# A nanobody against a DUF424 family protein from Thermofilum

A phenylalanine stood out from a helix of our target, a DUF424 family protein from Thermofilum. In the starting model, aromatic rings from two different nanobody loops leaned against it.

The target sequence: MPASNFLVTEGEVSLILRVHREQGYTIVAICDKELLGRTIVQGDLQLHISEEFFAGDEVDAHDVREIAERISTADSVVAFGEKACKALQRIYPSVSEAVVTVGGVPHVQVFRTLIE

The starting nanobody: EVQLVESGGGLVQPGGSLRLSCAASGRTFGIATMGWFRQAPGKGRELVASINIFIGSIYYPDSVEGRFTISRDNAKRMVYLQMNSLRAEDTAVYYCAAKRGWFLTDDFDYWGQGTQVTVSS

Backbone model:
């Protein structure tokens, strides 16, 4: 390999993106790929990033256009993980004000009607 | 168009236990958080437990921690509050509430009519 993009050492750049649509309501769930199936613990709080809810398509965290297209019809977007939250912030800068961290894992929710 | 119906309230002696149930019906998809509030006479409504039904995160205020347990049955669209070691100050109307917001600071959108819990000797 002539190598100019040789091994990125800062970890996985992939997100997992899942679209849920039921009863006329659309949720897009996004998480860092490495978080899928994990339970994050802080004190008595537990966050289980369930495969039942989050498993879906692999998407590059830096593909802003694709992520924006996938969430364009969402009534709600939920994101777990540093890469997922940052990807959402690139689309909606105000997201940075709503990010909450538990066990070192940032997460955020955006409603279609709450972007101000 | 989300309806919440509480059950399980009643009269109980101090130190006793009671289990409240909340059934959710209607257009419930997108409801992320359910919780229990209580309102004692002359007081404001206070949150006593909440759960995110997708990821299972749970919150209790200090006044009930260790005595109350919230749980869920997503298949039945049910949320429960197990109340143990009840005290006179737990006497209140208990309300089931639900919201599409995932986080503690989001307001609750839907409310039940309430169920009375009375703790007296």
């Amino acid at each position: 390999m002539p190598a100019s993009n040789f091994l990125v050492t800062e970890g996985e750049v992939s997100l997992i993106l899942r679209v849920h649509r039921e009863q006329g309501y659309t949720i897009v769930a996004i998480c860092d790929k490495e978080l899928l199936g994990r339970t994050i613990v802080q004190g008595d709080l537990q966050l289980h990033i369930s495969e039942e809810f989050f498993a879906g398509d692999e998407v590059d965290a830096h593909d802003v256009r694709e992520i924006a297209e996938r969430i364009s019809t969402a009534d709600s977007v939920v994101a777990f993980g540093e890469k997922a939250c940052k990807a959402l912030q690139r689309i909606y800068p105000s997201v940075s004000e709503a990010v909450v961290t538990v066990g070192g894992v940032p997460h955020v929710q955006v409603f279609r009607t709450l972007i101000e | 168009e989300v309806q919440l119906v509480e059950s399980g309230g009643g009269l109980v002696q101090p130190g006793g236990s009671l289990r409240l149930s909340c059934a959710a019906s209607g257009r419930t998809f997108g409801i992320a958080t359910m919780g229990w509030f209580r309102q004692a006479p002359g007081k404001g409504r206070e949150l006593v437990a909440s759960i995110n039904i997708f990821i299972g995160s749970i919150y209790y205020p200090d006044s009930v921690e260790g005595r109350f347990t919230i749980s869920r049955d997503n298949a039945k669209r049910m949320v429960y509050l197990q109340m143990n070691s009840l005290r006179a100050e737990d006497t209140a109307v208990y309300y089931c509430a639900a919201k599409r917001g995932w986080f503690l600071t989001d307001d609750f959108d839907y409310w039940g009519q309430g169920t009375q819990v009375t703790v007296s000797s």

Numbering is sequential along each chain, with no antibody scheme. Every structure and binding effect here came from a prediction model, so each is a plausible guess and none is a measurement.

That phenylalanine was target F53, touched by binder F54 in CDR2 and W102 in CDR3. CDR1 lay near target Q23, and the CDR3 backbone hydrogen-bonded to target Q109. Each variant was compared with the parent, the best design so far, and its mutations were kept only if it scored higher.

## Between the helix and the L45 strand

We began with I55->T in CDR2 and L104->P in CDR3. Binder I55 had rested on target L47, while L104 had no stable contact. The variant scored far above the starting design and became the parent. T55 now met target S50 and P104 met L45, while binder S57 gained a hydrogen bond to the target's H48 backbone and Y59 reached D44 and L45. A smaller, polar threonine and a loop-stiffening proline may have let both loops settle against this strand, though their shares could not be separated.

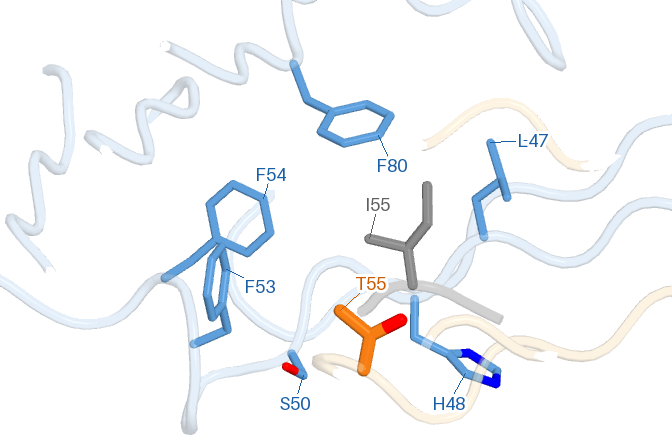
I55->T near target L47, S50 and F53, with the old side chain gray, the new one orange and target residues blue. Dashes in these pictures mark polar contacts in a single prediction; the text goes by what most predictions agree on, which may be fewer bonds.

Next came G26->H in CDR1 and Y59->G in CDR2. The glycine had grazed target Q23, and the tyrosine had covered D44 and L45. The predicted effect was strongly negative. The model could not place the nanobody with confidence, so there were no contacts to read. Losing the ring or crowding a flexible CDR1 position could each have been responsible.

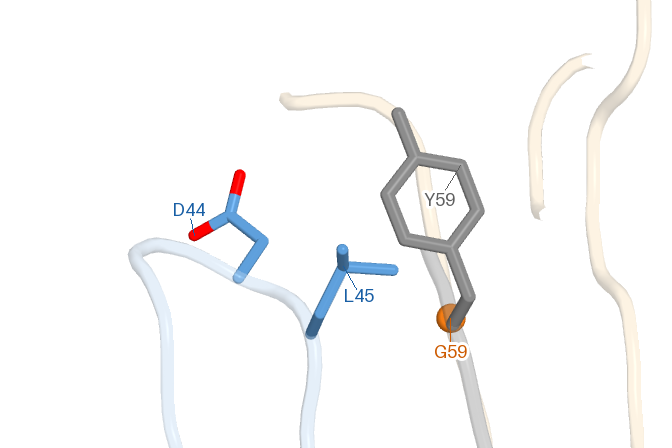
Y59->G beside target D44 and L45, with the variant laid onto the parent's pose.

## The Q23 patch and the strand edge

F29->V and F54->M replaced two binder rings. F29 had spread across target H20 through Q23, Y25 and I27, with a backbone hydrogen bond to Q23, and binder F54 had touched target I27 and F53. This variant scored below the parent. Methionine kept the same partners, but valine retained only E22, Q23 and Y25, and CDR1 lost its hydrogen bonds to Q23. Valine was probably too short to span the patch and steady the loop.

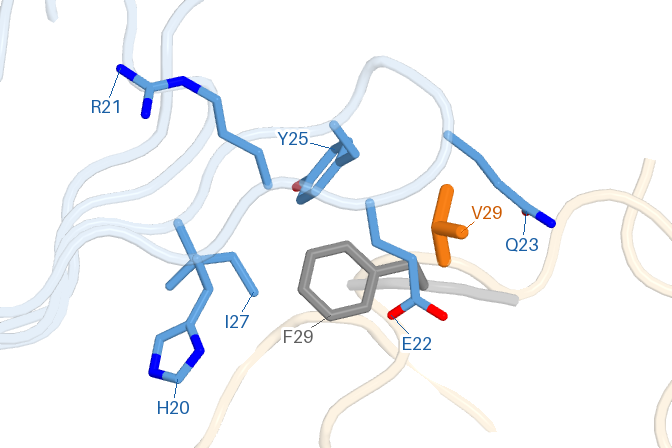
F29->V against target H20, R21, E22, Q23, Y25 and I27.

In CDR2, I58->L changed a residue that only brushed target D44 and Q46, and Y59->T removed the ring over D44 and L45. The pair was predicted to be deleterious. Leucine stayed as marginal as isoleucine, while threonine reached only D44. Binder F103 also left target L45, suggesting that this leucine had lost useful hydrophobic cover.

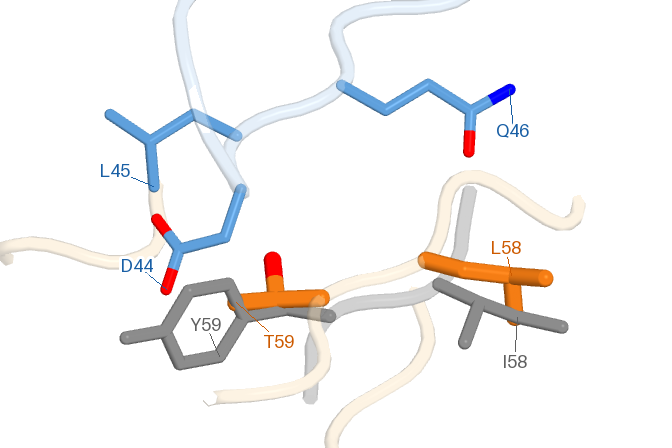
Y59->T and I58->L beside target D44, L45 and Q46.

F29->I returned to the ring on the Q23 patch, together with S57->F. Binder S57 had sat against target H48, hydrogen-bonding to the backbone of Q46 and H48. The result scored far below the parent, with no reliable pose. Phenylalanine has no hydroxyl to offer a strand edge, and isoleucine lacks a broad flat face, so either change was suspect.

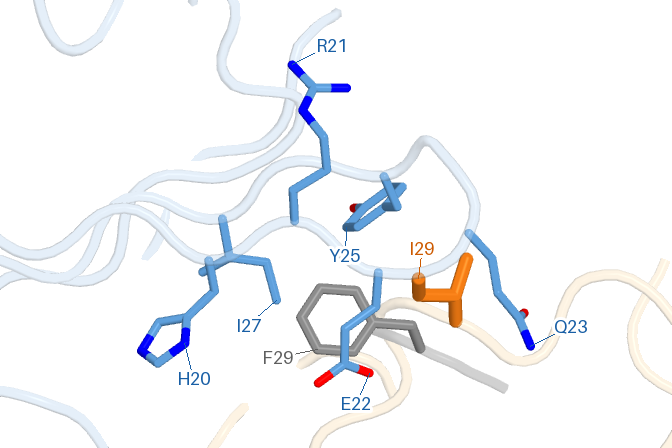
F29->I near target H20, Q23, Y25 and I27.

Another variant put leucines at G26, on the fringe of target Q23, and at S57, bonded to the strand edge. G26->L with S57->L had a strongly negative predicted effect. Again the placement was uncertain. Both mutations added greasy bulk where a very small residue may have been needed.

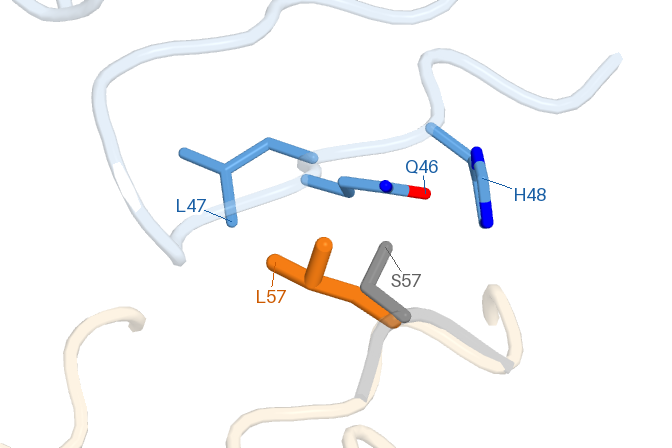
S57->L beside target Q46, L47 and H48, with the variant laid onto the parent's pose.

## Around Q109 and the aromatic cluster

In CDR3 we had R100->T and G101->L. Binder R100 had lain on target Y25 and F111, its backbone bonded to Q109, while G101 skimmed Q109 and F111. Together they were predicted to be highly deleterious. The backbone bond survived and both new residues touched F111, but position 100 no longer reached Y25. Losing arginine's long reach or glycine's flexibility may have mattered, although the contacts hardly explained so large a drop.

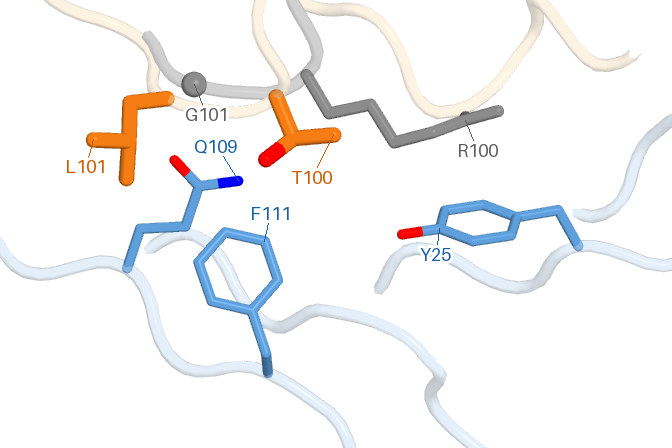
R100->T and G101->L near target Y25, Q109 and F111.

W102->F came with P104->H. The binder's tryptophan had nestled among target F53, F54, V78, F80 and Q109, and the proline had rested on L45. The variant scored below the parent. Phenylalanine kept the backbone bond to Q109 but lost target F54 and F80, while histidine still touched L45. The smaller ring probably filled this hydrophobic hollow less completely.

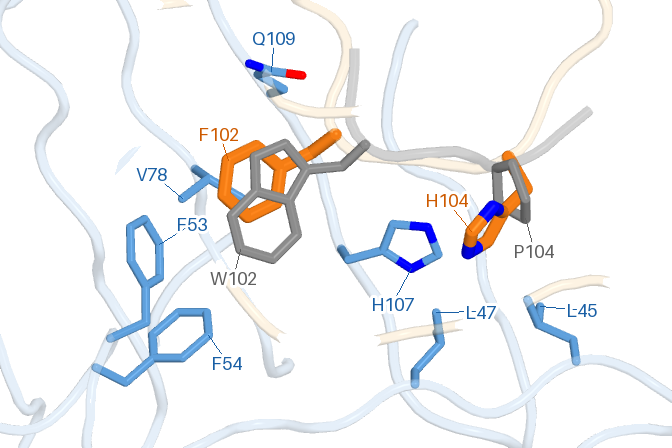
W102->F and P104->H among target L45, F53, F54, V78 and Q109.

F54->P took away the binder ring on target I27 and F53, and G101->E added a charge at the margin of Q109 and F111. Here the predicted effect was negative. Proline touched only F53, and although glutamate met F111, binder R100 slipped off target Y25 and P104 off L45. Both loops may have been distorted, since proline restricts a backbone and glycine frees it.

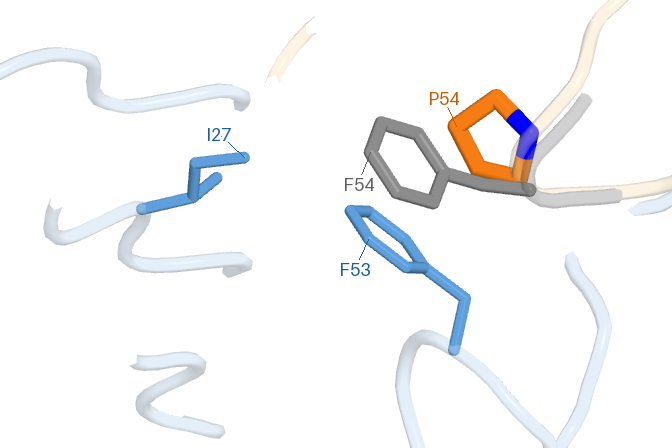
F54->P in the binder, next to target I27 and F53.

## Across the three loops

F29->L and S57->A revisited the ring on the Q23 patch and the serine bonded to the target's Q46 and H48 backbone. They scored far below the parent, and no trustworthy complex emerged. Alanine adds no bulk, so crowding at position 57 could not be the whole story. The missing hydroxyl, the missing ring or both were likelier causes.

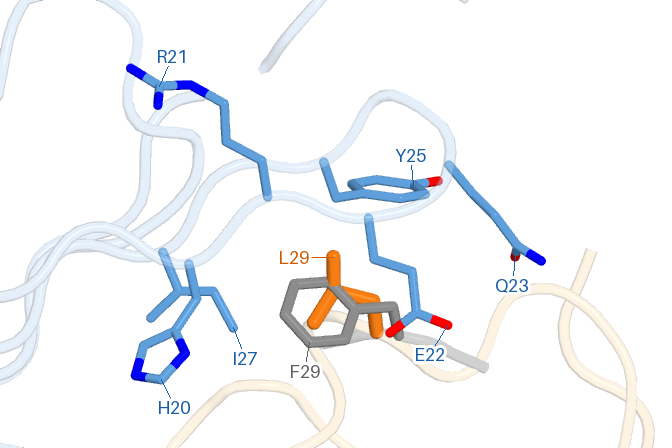
F29->L near target H20, Q23, Y25 and I27.

T55->I restored the original residue where threonine had touched target S50, and W102->F again shrank the ring in the hollow by F53. This combination was predicted to be deleterious. Isoleucine moved onto target L47 and F53, while phenylalanine lost its packing against target F54 and Q109. Both F102 variants thus missed the helix's second phenylalanine, hinting that it took tryptophan to reach it.

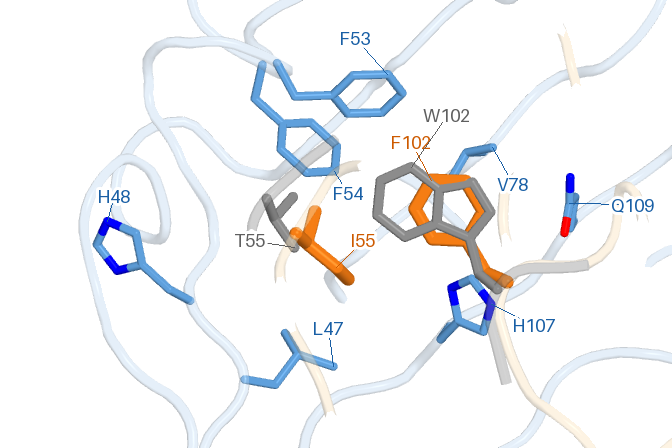
W102->F and T55->I near target L47, F53, F54, V78 and Q109.

Then came R27->L and P104->Y. Binder R27 had hydrogen-bonded to the target's Q23 backbone, and P104 had sat on L45. The predicted effect was large and negative. Leucine could not supply that bond and only grazed Q23, and tyrosine found no lasting partner. Each loop seemed to have given up a foothold.

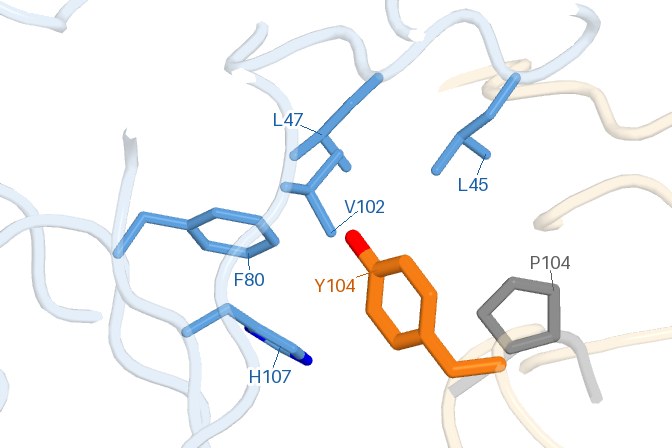
P104->Y near target L45, L47, F80, V102 and H107, with the parent laid onto the variant's pose.

I53->V trimmed a binder residue with no regular target contact, alongside T55->I at the contact with target S50. The variant scored below the parent. Valine stayed out of the interface, isoleucine again lay on target L47 and F53, and binder S57 lost its bond to H48 while Y59 left L45. This suggested that isoleucine's extra hydrophobic contact came at the expense of CDR2's fit along the strand.

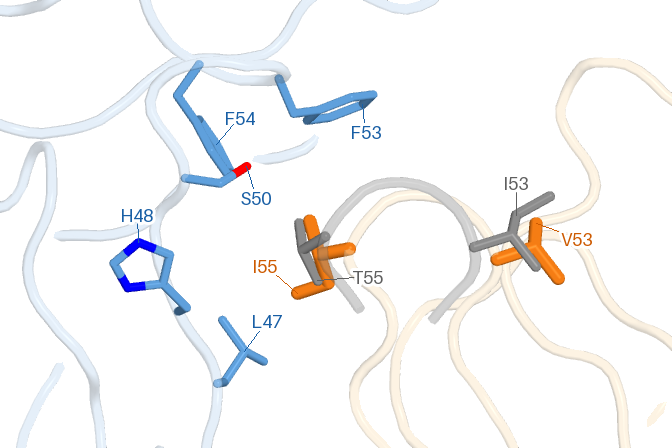
T55->I and I53->V near target L47, H48, S50 and F53.

## From target V102 to the Q46 backbone

Two CDR3 mutations followed, F103->L and F108->Y. Binder F103 had touched target L45 and V102, whereas F108 had no consistent contact. The pair was predicted to be beneficial and gave us a new parent. L103 kept target V102 and traded L45 for H107, and Y108 remained off the interface. Leucine may have fitted this corner better, but an indirect effect of the tyrosine was also possible.

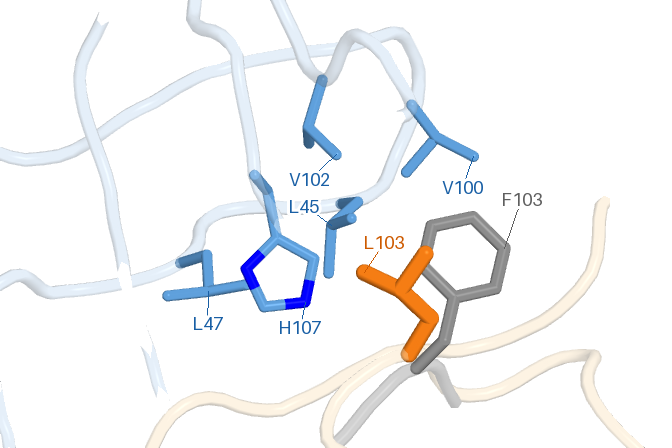
F103->L among target L45, L47, V100, V102 and H107.

On that background, F54->L replaced the binder ring on target I27 and F53, and I58->V shortened the residue skirting D44 and Q46. The predicted effect was negative. Valine remained peripheral, and leucine held F53 but lost I27. The ring probably bridged the two best, though reach alone was not the whole explanation, since methionine had touched both in a variant that also fell short.

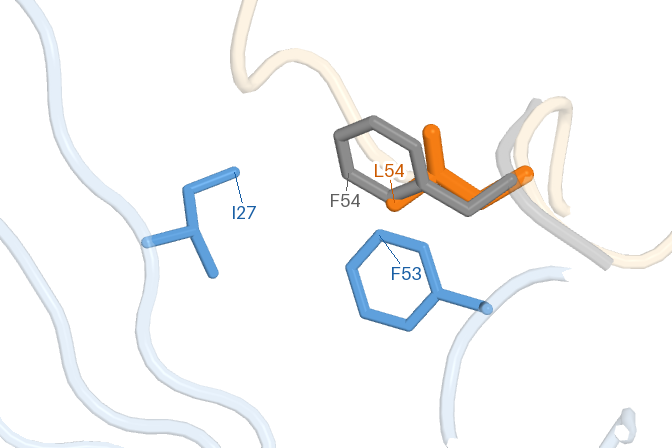
F54->L in the binder, beside target I27 and F53.

G56->A altered a binder glycine without a steady contact, and S57->Y replaced the serine bonded to the target's H48 backbone. This variant scored far below the parent. Tyrosine bonded to the backbone of target D44 instead and lay on D44 and Q46, while binder T55 left S50 and Y59 left L45. A hydroxyl on so long a side chain apparently could not stand in for serine's, and alanine may also have strained the turn.

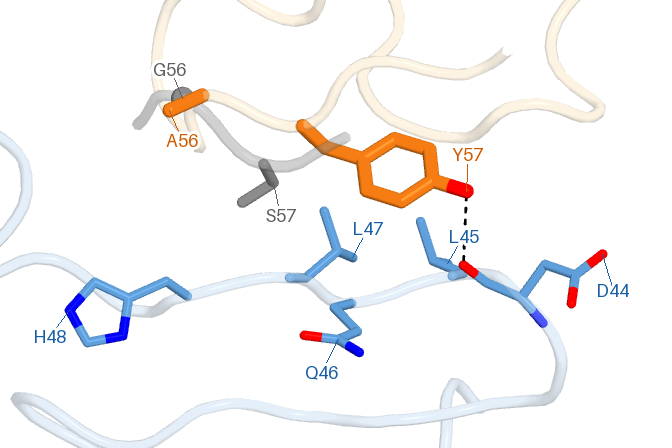
S57->Y and G56->A along target D44, L45, Q46, L47 and H48.

S57->G removed that same serine side chain, while P104->V replaced the proline on target L45. The prediction was strongly deleterious. Glycine made no bond to H48, valine scarcely reached L45, and binder L103 lost target V102. With no bulk added at position 57, the lost hydrogen bond and a looser CDR3 were plausible reasons.

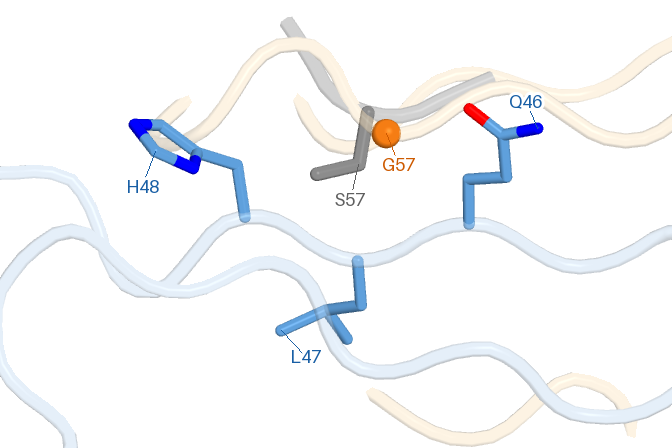
S57->G beside target Q46, L47 and H48.

I58->Y came with K99->N in CDR3. The isoleucine had made only glancing contact with target D44 and Q46, and the lysine had no persistent partner. This variant scored above the parent and replaced it. Y58 lay against Q46 and formed a backbone-to-backbone hydrogen bond with it. Binder S57 gained target L47, and W102 shifted its packing from Q109 to H107. The ring may have helped align CDR2 with the strand, although asparagine could have contributed by reshaping CDR3.

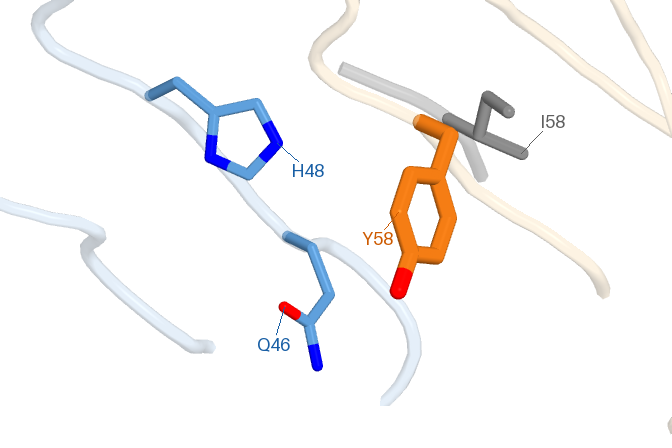
I58->Y beside target Q46 and H48.

## The whole interface

That variant was the best overall, scoring far above the start with a confidently predicted interface. It carried I55->T, I58->Y, K99->N, F103->L, L104->P and F108->Y.

Its sequence: EVQLVESGGGLVQPGGSLRLSCAASGRTFGIATMGWFRQAPGKGRELVASINIFTGSYYYPDSVEGRFTISRDNAKRMVYLQMNSLRAEDTAVYYCAANRGWLPTDDYDYWGQGTQVTVSS

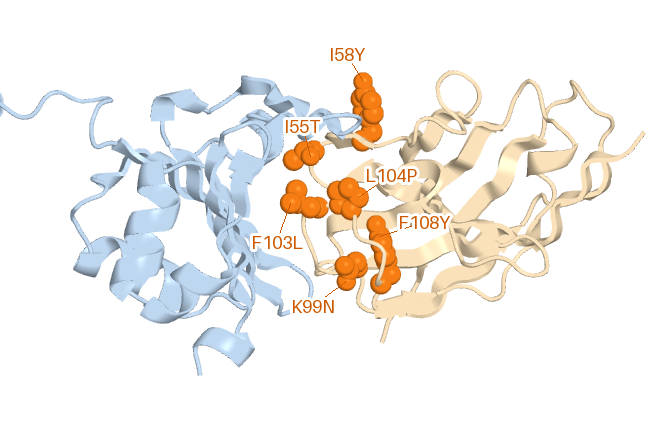
The final complex, with the target pale blue, the binder pale orange and side chains that differ from the start as orange spheres.

Because mutations came in pairs, the preference at any single position remained an inference. The predictions favored large aromatics on the broad hydrophobic surfaces: binder F29 across the patch from target H20 to I27, binder F54 between target I27 and F53, and binder W102 in the hollow of target F53, F54, V78 and F80.

Along the target strand from D44 to H48 and on to S50, they favored a small polar T55, serine's short hydroxyl at 57, and tyrosines at 58 and 59. In CDR3 they favored R100 and G101 near target F111, backbone bonds to Q109, leucine at 103 against target V102 and H107, and a compact proline at 104 on L45.

The changes to avoid, on these predictions, were shrinking the aromatics at 29, 54, 59 or 102, adding side chains to the loop glycines, and replacing P104 or S57. Every variant that gave up that serine, whether for something larger or smaller, scored far below its parent.